# Side-chain substitutions in a minibinder for a DUF1488 protein

A proline on a strand, with acidic side chains spread across the surrounding surface, marks the binding site on the target, a DUF1488 domain-containing protein from Alcaligenaceae. The binder is a helical miniprotein of 80 residues.

Target sequence: MGTFASATNAQVKDDDIIFSLTIKGEPRKFEISGDALRECFGAEDGTGSALLKAFERGSERIRAAAEEALNAPTDGITPLGTGDFEE

Starting binder sequence: SPKLTPEEKAEVQRLLEEFEEELQQFIKDNPDEITEKVLSKFLMGFIALKAANASEPAKKALKNKAQFASMRARKEFRRQ

Computed backbone of the complex, before any changes:
């Protein structure tokens, strides 16, 4: 398990990755889509190994997108998709 | 950061239910065009037409929930 995956307790689910970050002292949960991992971060396929490798490659951009995400109160998971990583 | 009022929560729930119904119909009508980018445009169009008068916190809450619904629906479509 890579450094970012370990630090965020990343788990593969249905070719997505669910992970946690602490933002302003509160744990926040996110789900990054497999499409984003393939299209934006180079995952070769939907296998857990490929998704986690892409998750590590994208760690800086994924953290930045997670920190920029605004949503309703923190009682749920915040989605991150391809639109959150396009310039 | 303002929390949603009970009225805003009810409006978000009603709009989300409408969105999910329209989303299923959109996918059925456009099976060859379903990407995350297409569904994002569909969601933003829904907000512009059906949620134009909602408060900004309500719009943000709706967008978050509807984006999640879109991601799930696309995965279900892809499995078929």
């Amino acid at each position: 398990m890579g450094t970012f995956a370990s630090a965020t307790n990343a788990q593969v689910k249905d070719d997505d990755i669910i992970f946690s970050l602490t933002i302003k002292g509160e744990p926040r949960k996110f789900e990054i889509s497999g499409d984003a991992l393939r299209e934006c971060f180079g995952a070769e396929d939907g296998t857990g190994s490929a998704l986690l490798k892409a998750f590590e490659r994208g760690s800086e951009r994924i953290r930045a997108a997670a920190e920029e995400a605004l949503n309703a109160p923190t009682d749920g998971i915040t989605p991150l998709g391809t639109g959150d990583f396009e310039e | 950061s303002p929390k949603l009022t009970p009225e805003e929560k009810a409006e978000v729930q009603r709009l989300l239910e409408e969105f999910e119904e329209e989303l299923q119909q959109f996918i059925k009508d456009n099976p060859d065009e379903i990407t995350e980018k297409v569904l994002s445009k569909f969601l933003m169009g829904f907000i512009a037409l059906k949620a134009a008068n909602a408060s900004e916190p309500a719009k943000k809450a709706l967008k978050n929930k509807a984006q999640f619904a879109s991601m799930r629906a696309r995965k279900e479509f892809r499995r078929q």

Every structure and every effect on binding described here comes from computation, not from experiment.

The proline, target P79, lies against the binder's third helix, while the second helix also reaches the site. Substitutions are always in the binder. Each design is made from and compared with the baseline, the best design so far.

## 1. K75L

Consider K75L. Relative to the starting baseline, predicted affinity is greatly lowered. Binder K75, on the third helix, forms salt bridges with target D15 and D16 and a hydrogen bond to the backbone of D14. Leucine can do neither, which may explain why the variant cannot be placed reliably on the target.

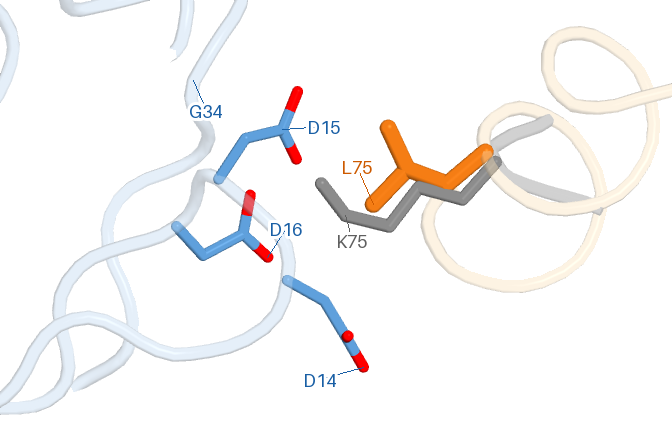
K75L laid onto the earlier pose, with the old side chain gray, the new one orange and target D14, D15 and D16 blue. Each close-up shows one of several predicted models, with close polar atoms joined by dashes; the text follows the consensus of the predictions, so the two can differ.

## 2. Q67A

Against the baseline, the Q67A variant loses heavily on predicted affinity. Binder Q67, on the third helix, rests against target P79 and hydrogen-bonds to D84. Alanine is short and has no amide, so it probably gives up both roles, although its position on the target is uncertain.

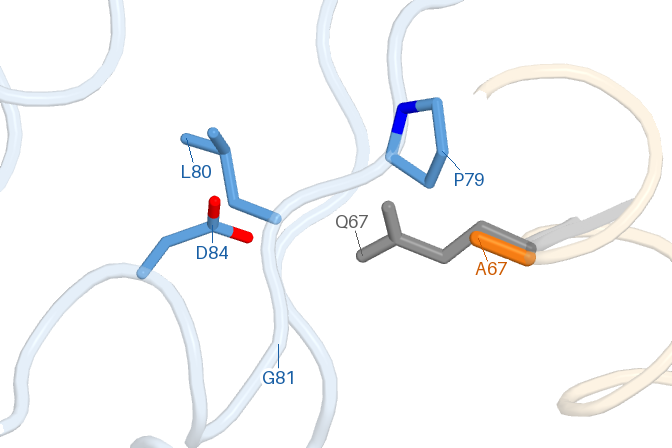
Q67A laid onto the earlier pose, beside target P79 and D84.

## 3. E20K and R74L

The predicted effect of E20K with R74L is roughly neutral, so the baseline stays. Position 20, on the first helix, makes no lasting target contact with either side chain. On the third helix, L74 only grazes target D35, where arginine formed a salt bridge. Binder R78 also loses its bridge to target D15, while binder A61 gains contact with target P73. These changes may offset one another.

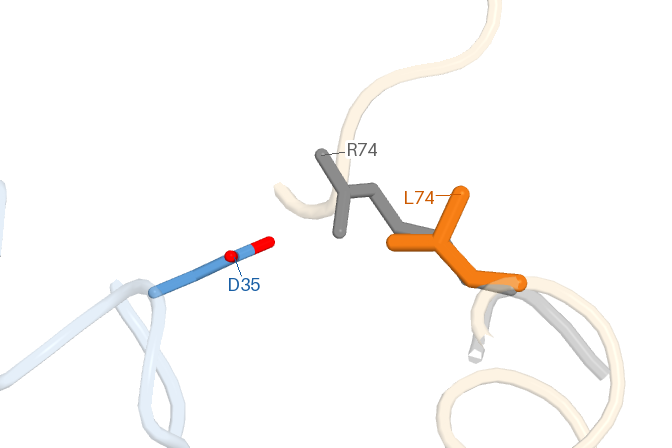
R74L beside target D35.

## 4. R78I

Consider R78I. Modelled affinity falls below that of the baseline. Binder R78, near the end of the third helix, pairs with target D15 and D35 despite the like charge of target R38 nearby. The isoleucine variant has no dependable binding geometry, which suggests that the attraction to the aspartates outweighs that repulsion.

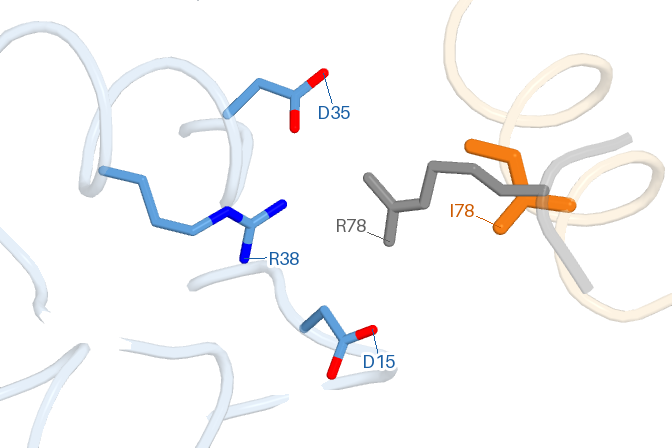
R78I with target D15, D35 and R38.

## 5. E36T and R72Y

Against the baseline, the design carrying E36T and R72Y loses by a wide margin on computed affinity. Binder E36, on the second helix, hydrogen-bonds to target S33 and the backbone of T82. Binder R72, on the third, forms salt bridges with target D16 and E31. Threonine has less reach and tyrosine lacks the positive charge, but the modelled complex is uncertain and neither substitution can be blamed alone.

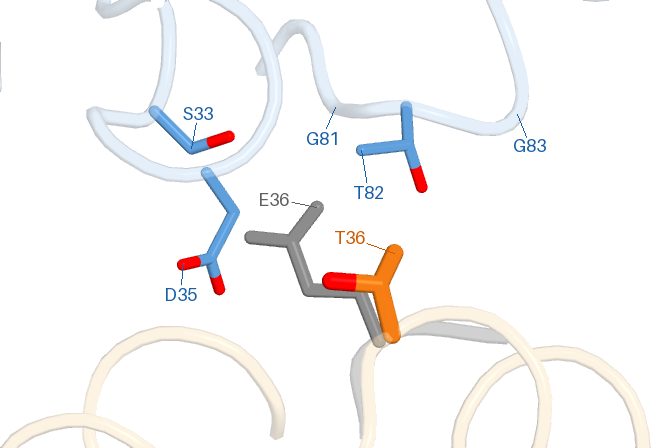
E36T laid onto the earlier pose, near target S33, D35 and T82.

## 6. E36K

The expected effect of E36K on binding is a large reduction. Binder E36 lies against the like-charged target D35, so lysine might seem the better partner, yet no clear binding arrangement emerges. The hydrogen bonds that glutamate can accept plausibly matter more than the neighbouring charge.

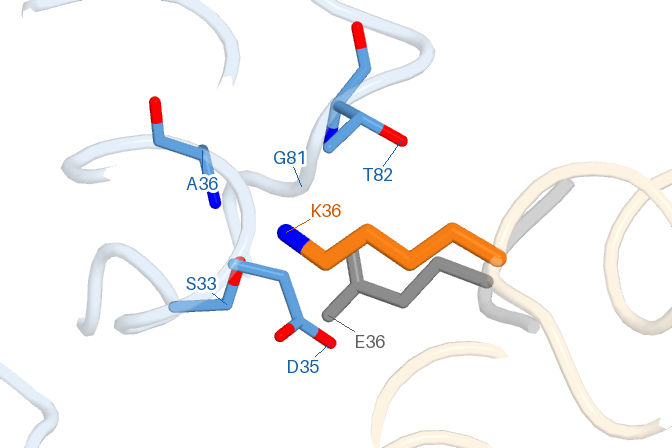
E36K laid onto the earlier pose, near target S33, D35 and T82.

## 7. N64Y

Consider N64Y. Predicted affinity is raised, and this design becomes the baseline. On the third helix, N64 touches target P79, whereas the larger tyrosine reaches target A69 and A72, small nonpolar residues that a ring can cover. Binder K60 and K63 gain salt bridges with target E68 and D84, respectively. Together these gains appear to outweigh the loss of contacts from binder K37 to target E86 and from binder F68 to target E31 and I77.

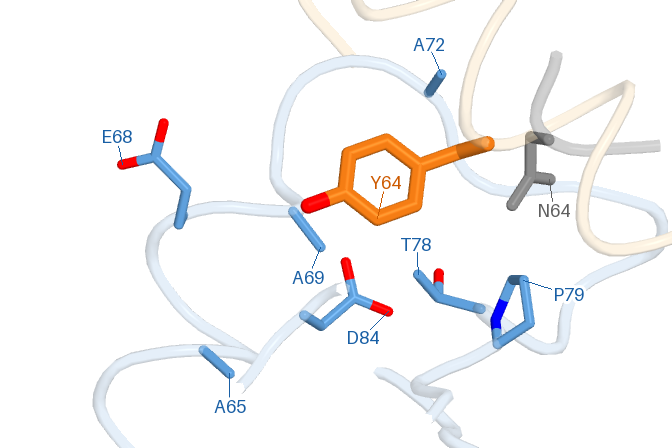
N64Y among target A69, A72, T78 and P79.

## 8. Y64F

Against the new baseline, the Y64F variant loses badly on predicted affinity. Phenylalanine keeps the ring that meets target A69 and A72, yet the binder's placement becomes unreliable. Since tyrosine and asparagine both have polar ends, polarity may matter here, but the contacts reveal no hydrogen bond to explain the result.

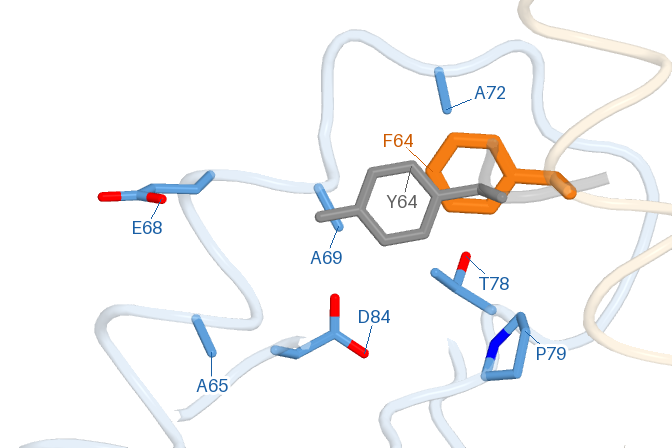
Y64F among target E68, A69, A72 and D84.

## 9. K63N

Judged against the baseline, the computed effect of K63N on binding is a steep reduction. Binder K63, on the third helix, forms a salt bridge with target D84. Asparagine is shorter and uncharged, and losing this pairing is a likely reason that the model finds no convincing fit.

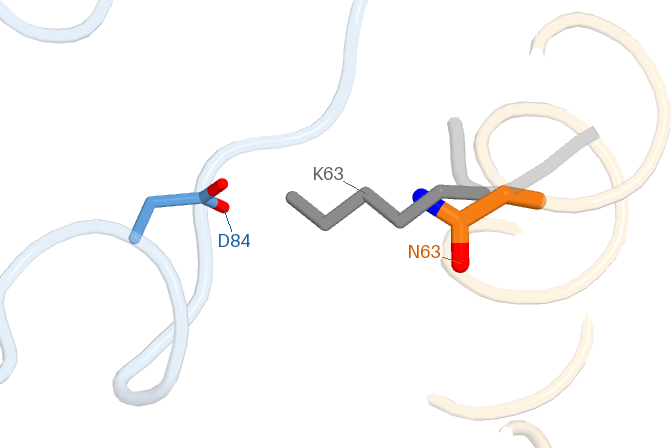
K63N beside target D84.

## 10. F68I

Consider F68I. Expected affinity drops far below the baseline. Binder F68, on the third helix, lies against target P79, while the isoleucine variant cannot be positioned with confidence. Isoleucine is also hydrophobic, but it branches at the beta carbon, which may suit both the helix and this surface poorly.

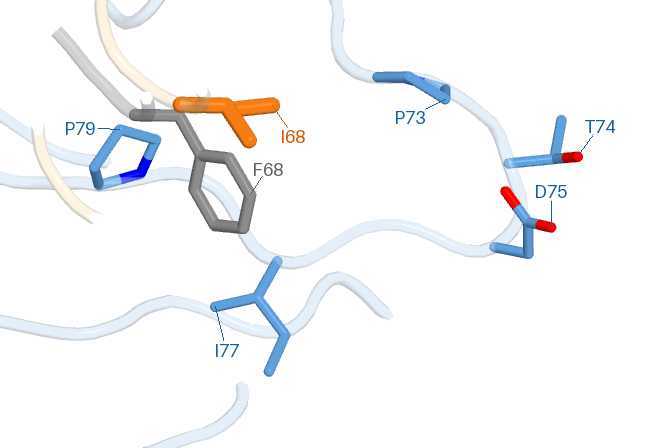
F68I near target I77 and P79.

## 11. Q67Y

Against the baseline, the Q67Y variant loses greatly on modelled affinity. A bulky ring replaces the amide that fits against target P79 and bonds to D84, and no trustworthy complex results. Taken with Q67A, this suggests that the position needs glutamine's particular reach and hydrogen bonding.

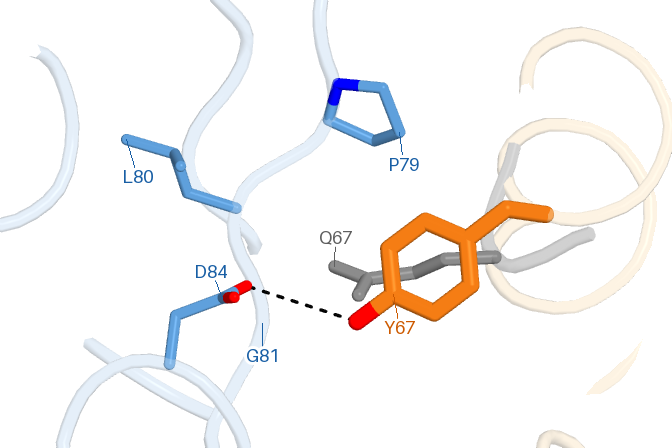
Q67Y near target P79, G81 and D84.

## 12. F68L

The predicted effect of F68L on binding is a large improvement, and leucine joins Y64 in the baseline. L68 keeps the contact with target P79 and adds I77. Binder M71 now meets target E31, although binder R72 comes near the like-charged target K13. Leucine is smaller than phenylalanine and branches farther from the backbone than isoleucine, so shape probably distinguishes these hydrophobic residues.

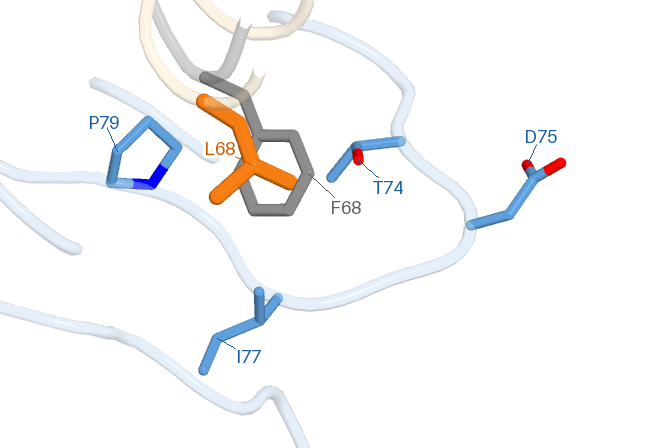
F68L near target I77 and P79.

## 13. S40W

Consider S40W. Computed affinity rises above the baseline, and the substitution is carried forward. Binder S40, on the second helix, has no persistent contact with the target, whereas tryptophan reaches target G83. Glycine leaves its backbone accessible, plausibly giving the broad indole ring a surface to lie on.

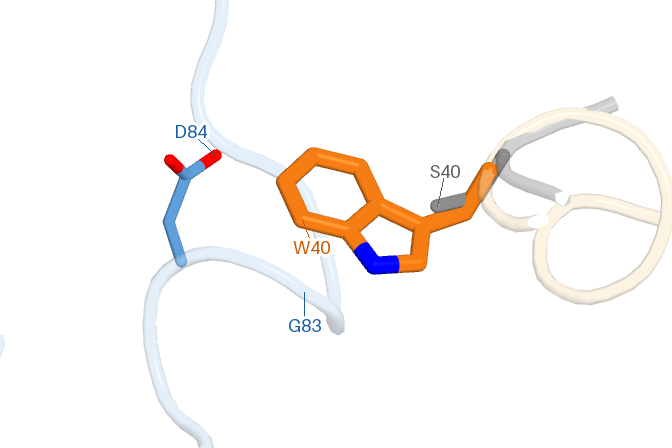
S40W beside target G83 and D84.

## 14. Y64N and Q67M

Against the baseline, the design with Y64N and Q67M loses heavily on predicted affinity. Binder Y64 by now covers target A69, A72, T78 and P79, of which asparagine retains only P79. M67 also touches that proline but lacks glutamine's hydrogen bond to target D84. Binder K60 loses its bonds to target E68, and binder E36 loses a hydrogen bond to target T82. Either substitution, or both, may be responsible.

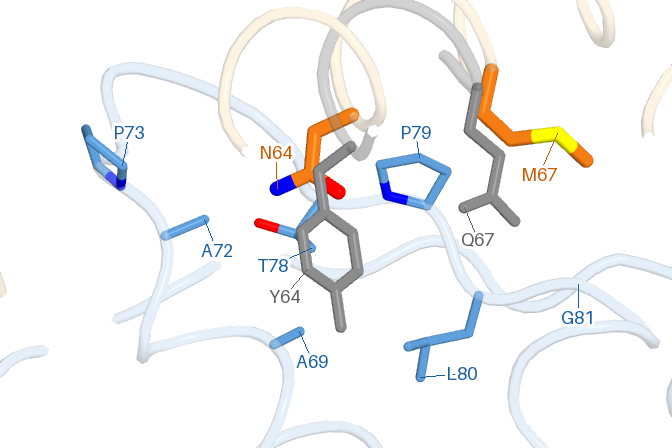
Y64N and Q67M with target A69, A72, T78 and P79.

## 15. L68P

The modelled effect of L68P on binding is a severe reduction. Binder L68 sits against target I77 and P79, but with proline the binding geometry is unresolved. Proline lacks the backbone hydrogen needed for helical bonding, so it probably distorts the main binding helix as well as removing leucine's packing.

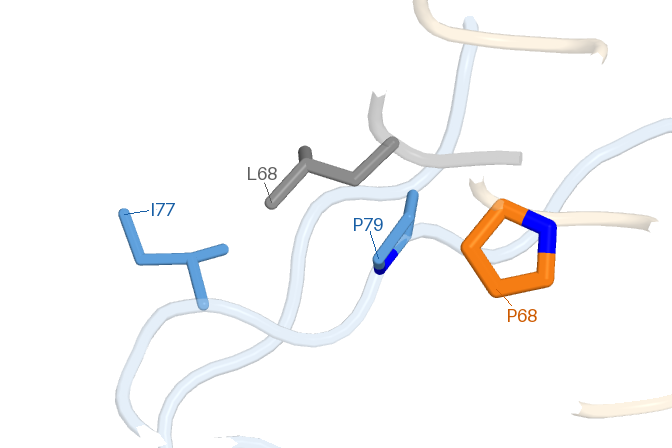
L68P beside target I77 and P79.

## 16. W40S and Y64N

Consider W40S with Y64N. Relative to the baseline, predicted affinity is sharply lowered. Serine no longer reaches target G83, and asparagine again touches only target P79. Binder K60 and K63 also lose their salt bridges with target E68 and D84. The result agrees with designs 7 and 13, though it does not show how the loss divides between these reversions.

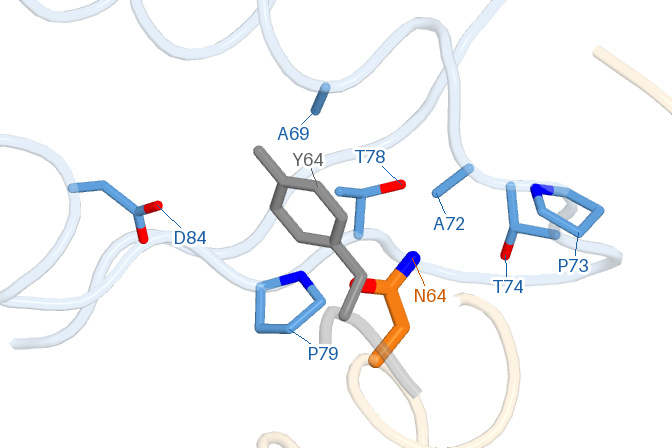
Y64N among target A69, A72, T78 and P79.

## 17. P57N and R74L

Against the baseline, the variant with P57N and R74L wins on predicted affinity, and both substitutions are kept. Binder P57, early in the third helix, has no stable target contact, whereas asparagine lies against target P73. Binder S1 and P2 now engage target A72, and binder M71 meets target S33. In exchange, L74 merely brushes target D35, giving up a salt bridge, and binder K60 loses its bonds to target E68. The near tie in design 3, which also contains R74L, hints that P57N supplies the gain, but no design isolates it.

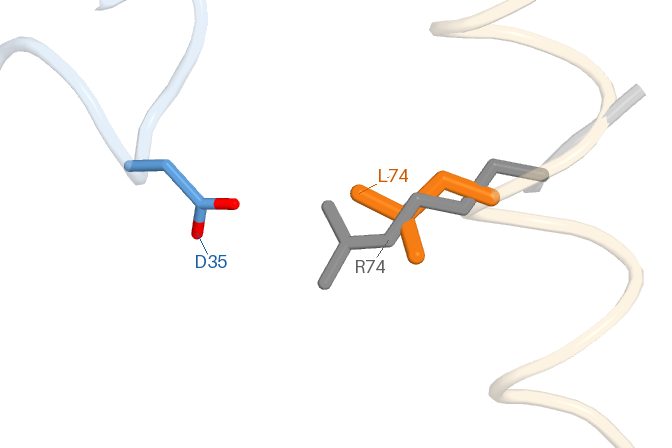
R74L next to target D35.

## 18. K75N

Judged against the baseline, the expected effect of K75N on binding is a large reduction. The salt bridge from binder K75 to target D16 becomes a hydrogen bond, and binder N57 loses contact with target P73. Together with K75L, this suggests that the acidic loop calls for a positive charge, with polarity alone being insufficient.

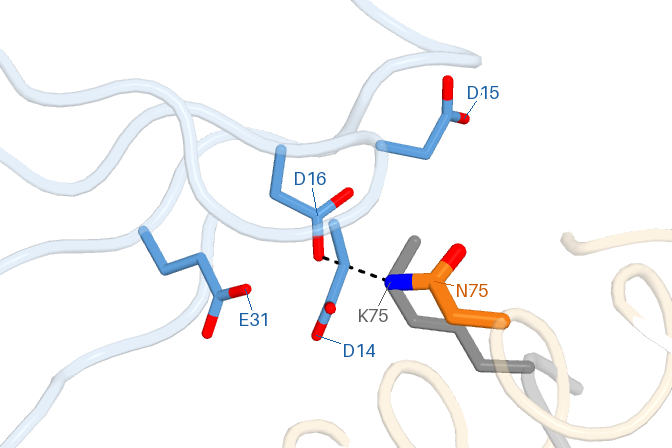
K75N with target D14, D15, D16 and E31.

## What the target asks of a binder

Design 17 is the best overall, with far better predicted binding than the start. It carries S40W, P57N, N64Y, F68L and R74L.

Final binder sequence: SPKLTPEEKAEVQRLLEEFEEELQQFIKDNPDEITEKVLWKFLMGFIALKAANASENAKKALKYKAQLASMRALKEFRRQ

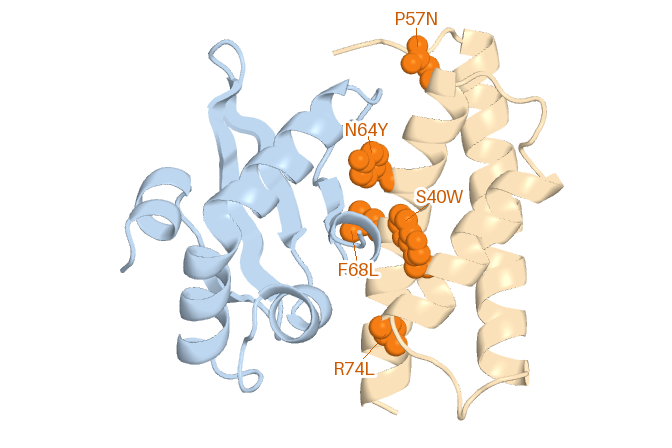
The final complex, with the target pale blue, the binder pale orange and side chains that differ from the start as orange spheres.

The predictions favor a helix fitted closely around target P79. On the binder, this means tyrosine at 64 extending toward target A69 and A72, glutamine at 67 bonding to target D84, and leucine at 68 against target I77 and P79. Binder M71 adds nearby packing, though it is not varied here.

Around this centre, they favor long, positive side chains, with binder K63, K75 and R78 pairing with target D84, D16 and D35, respectively. Binder R72 pairs with target E31 but is never changed alone, while the charge at binder position 74 appears dispensable. The second helix is best served by a hydrogen-bonding glutamate at 36 and a tryptophan at 40 over target G83. Binder N57 is favored in combination with L74.

The predictions argue against neutralizing binder positions 63, 75 or 78, reversing the charge at 36, replacing the glutamine at 67, or putting isoleucine or proline at 68. They also caution against treating similar side chains as interchangeable, since removing just the hydroxyl of binder Y64 greatly weakens modelled binding.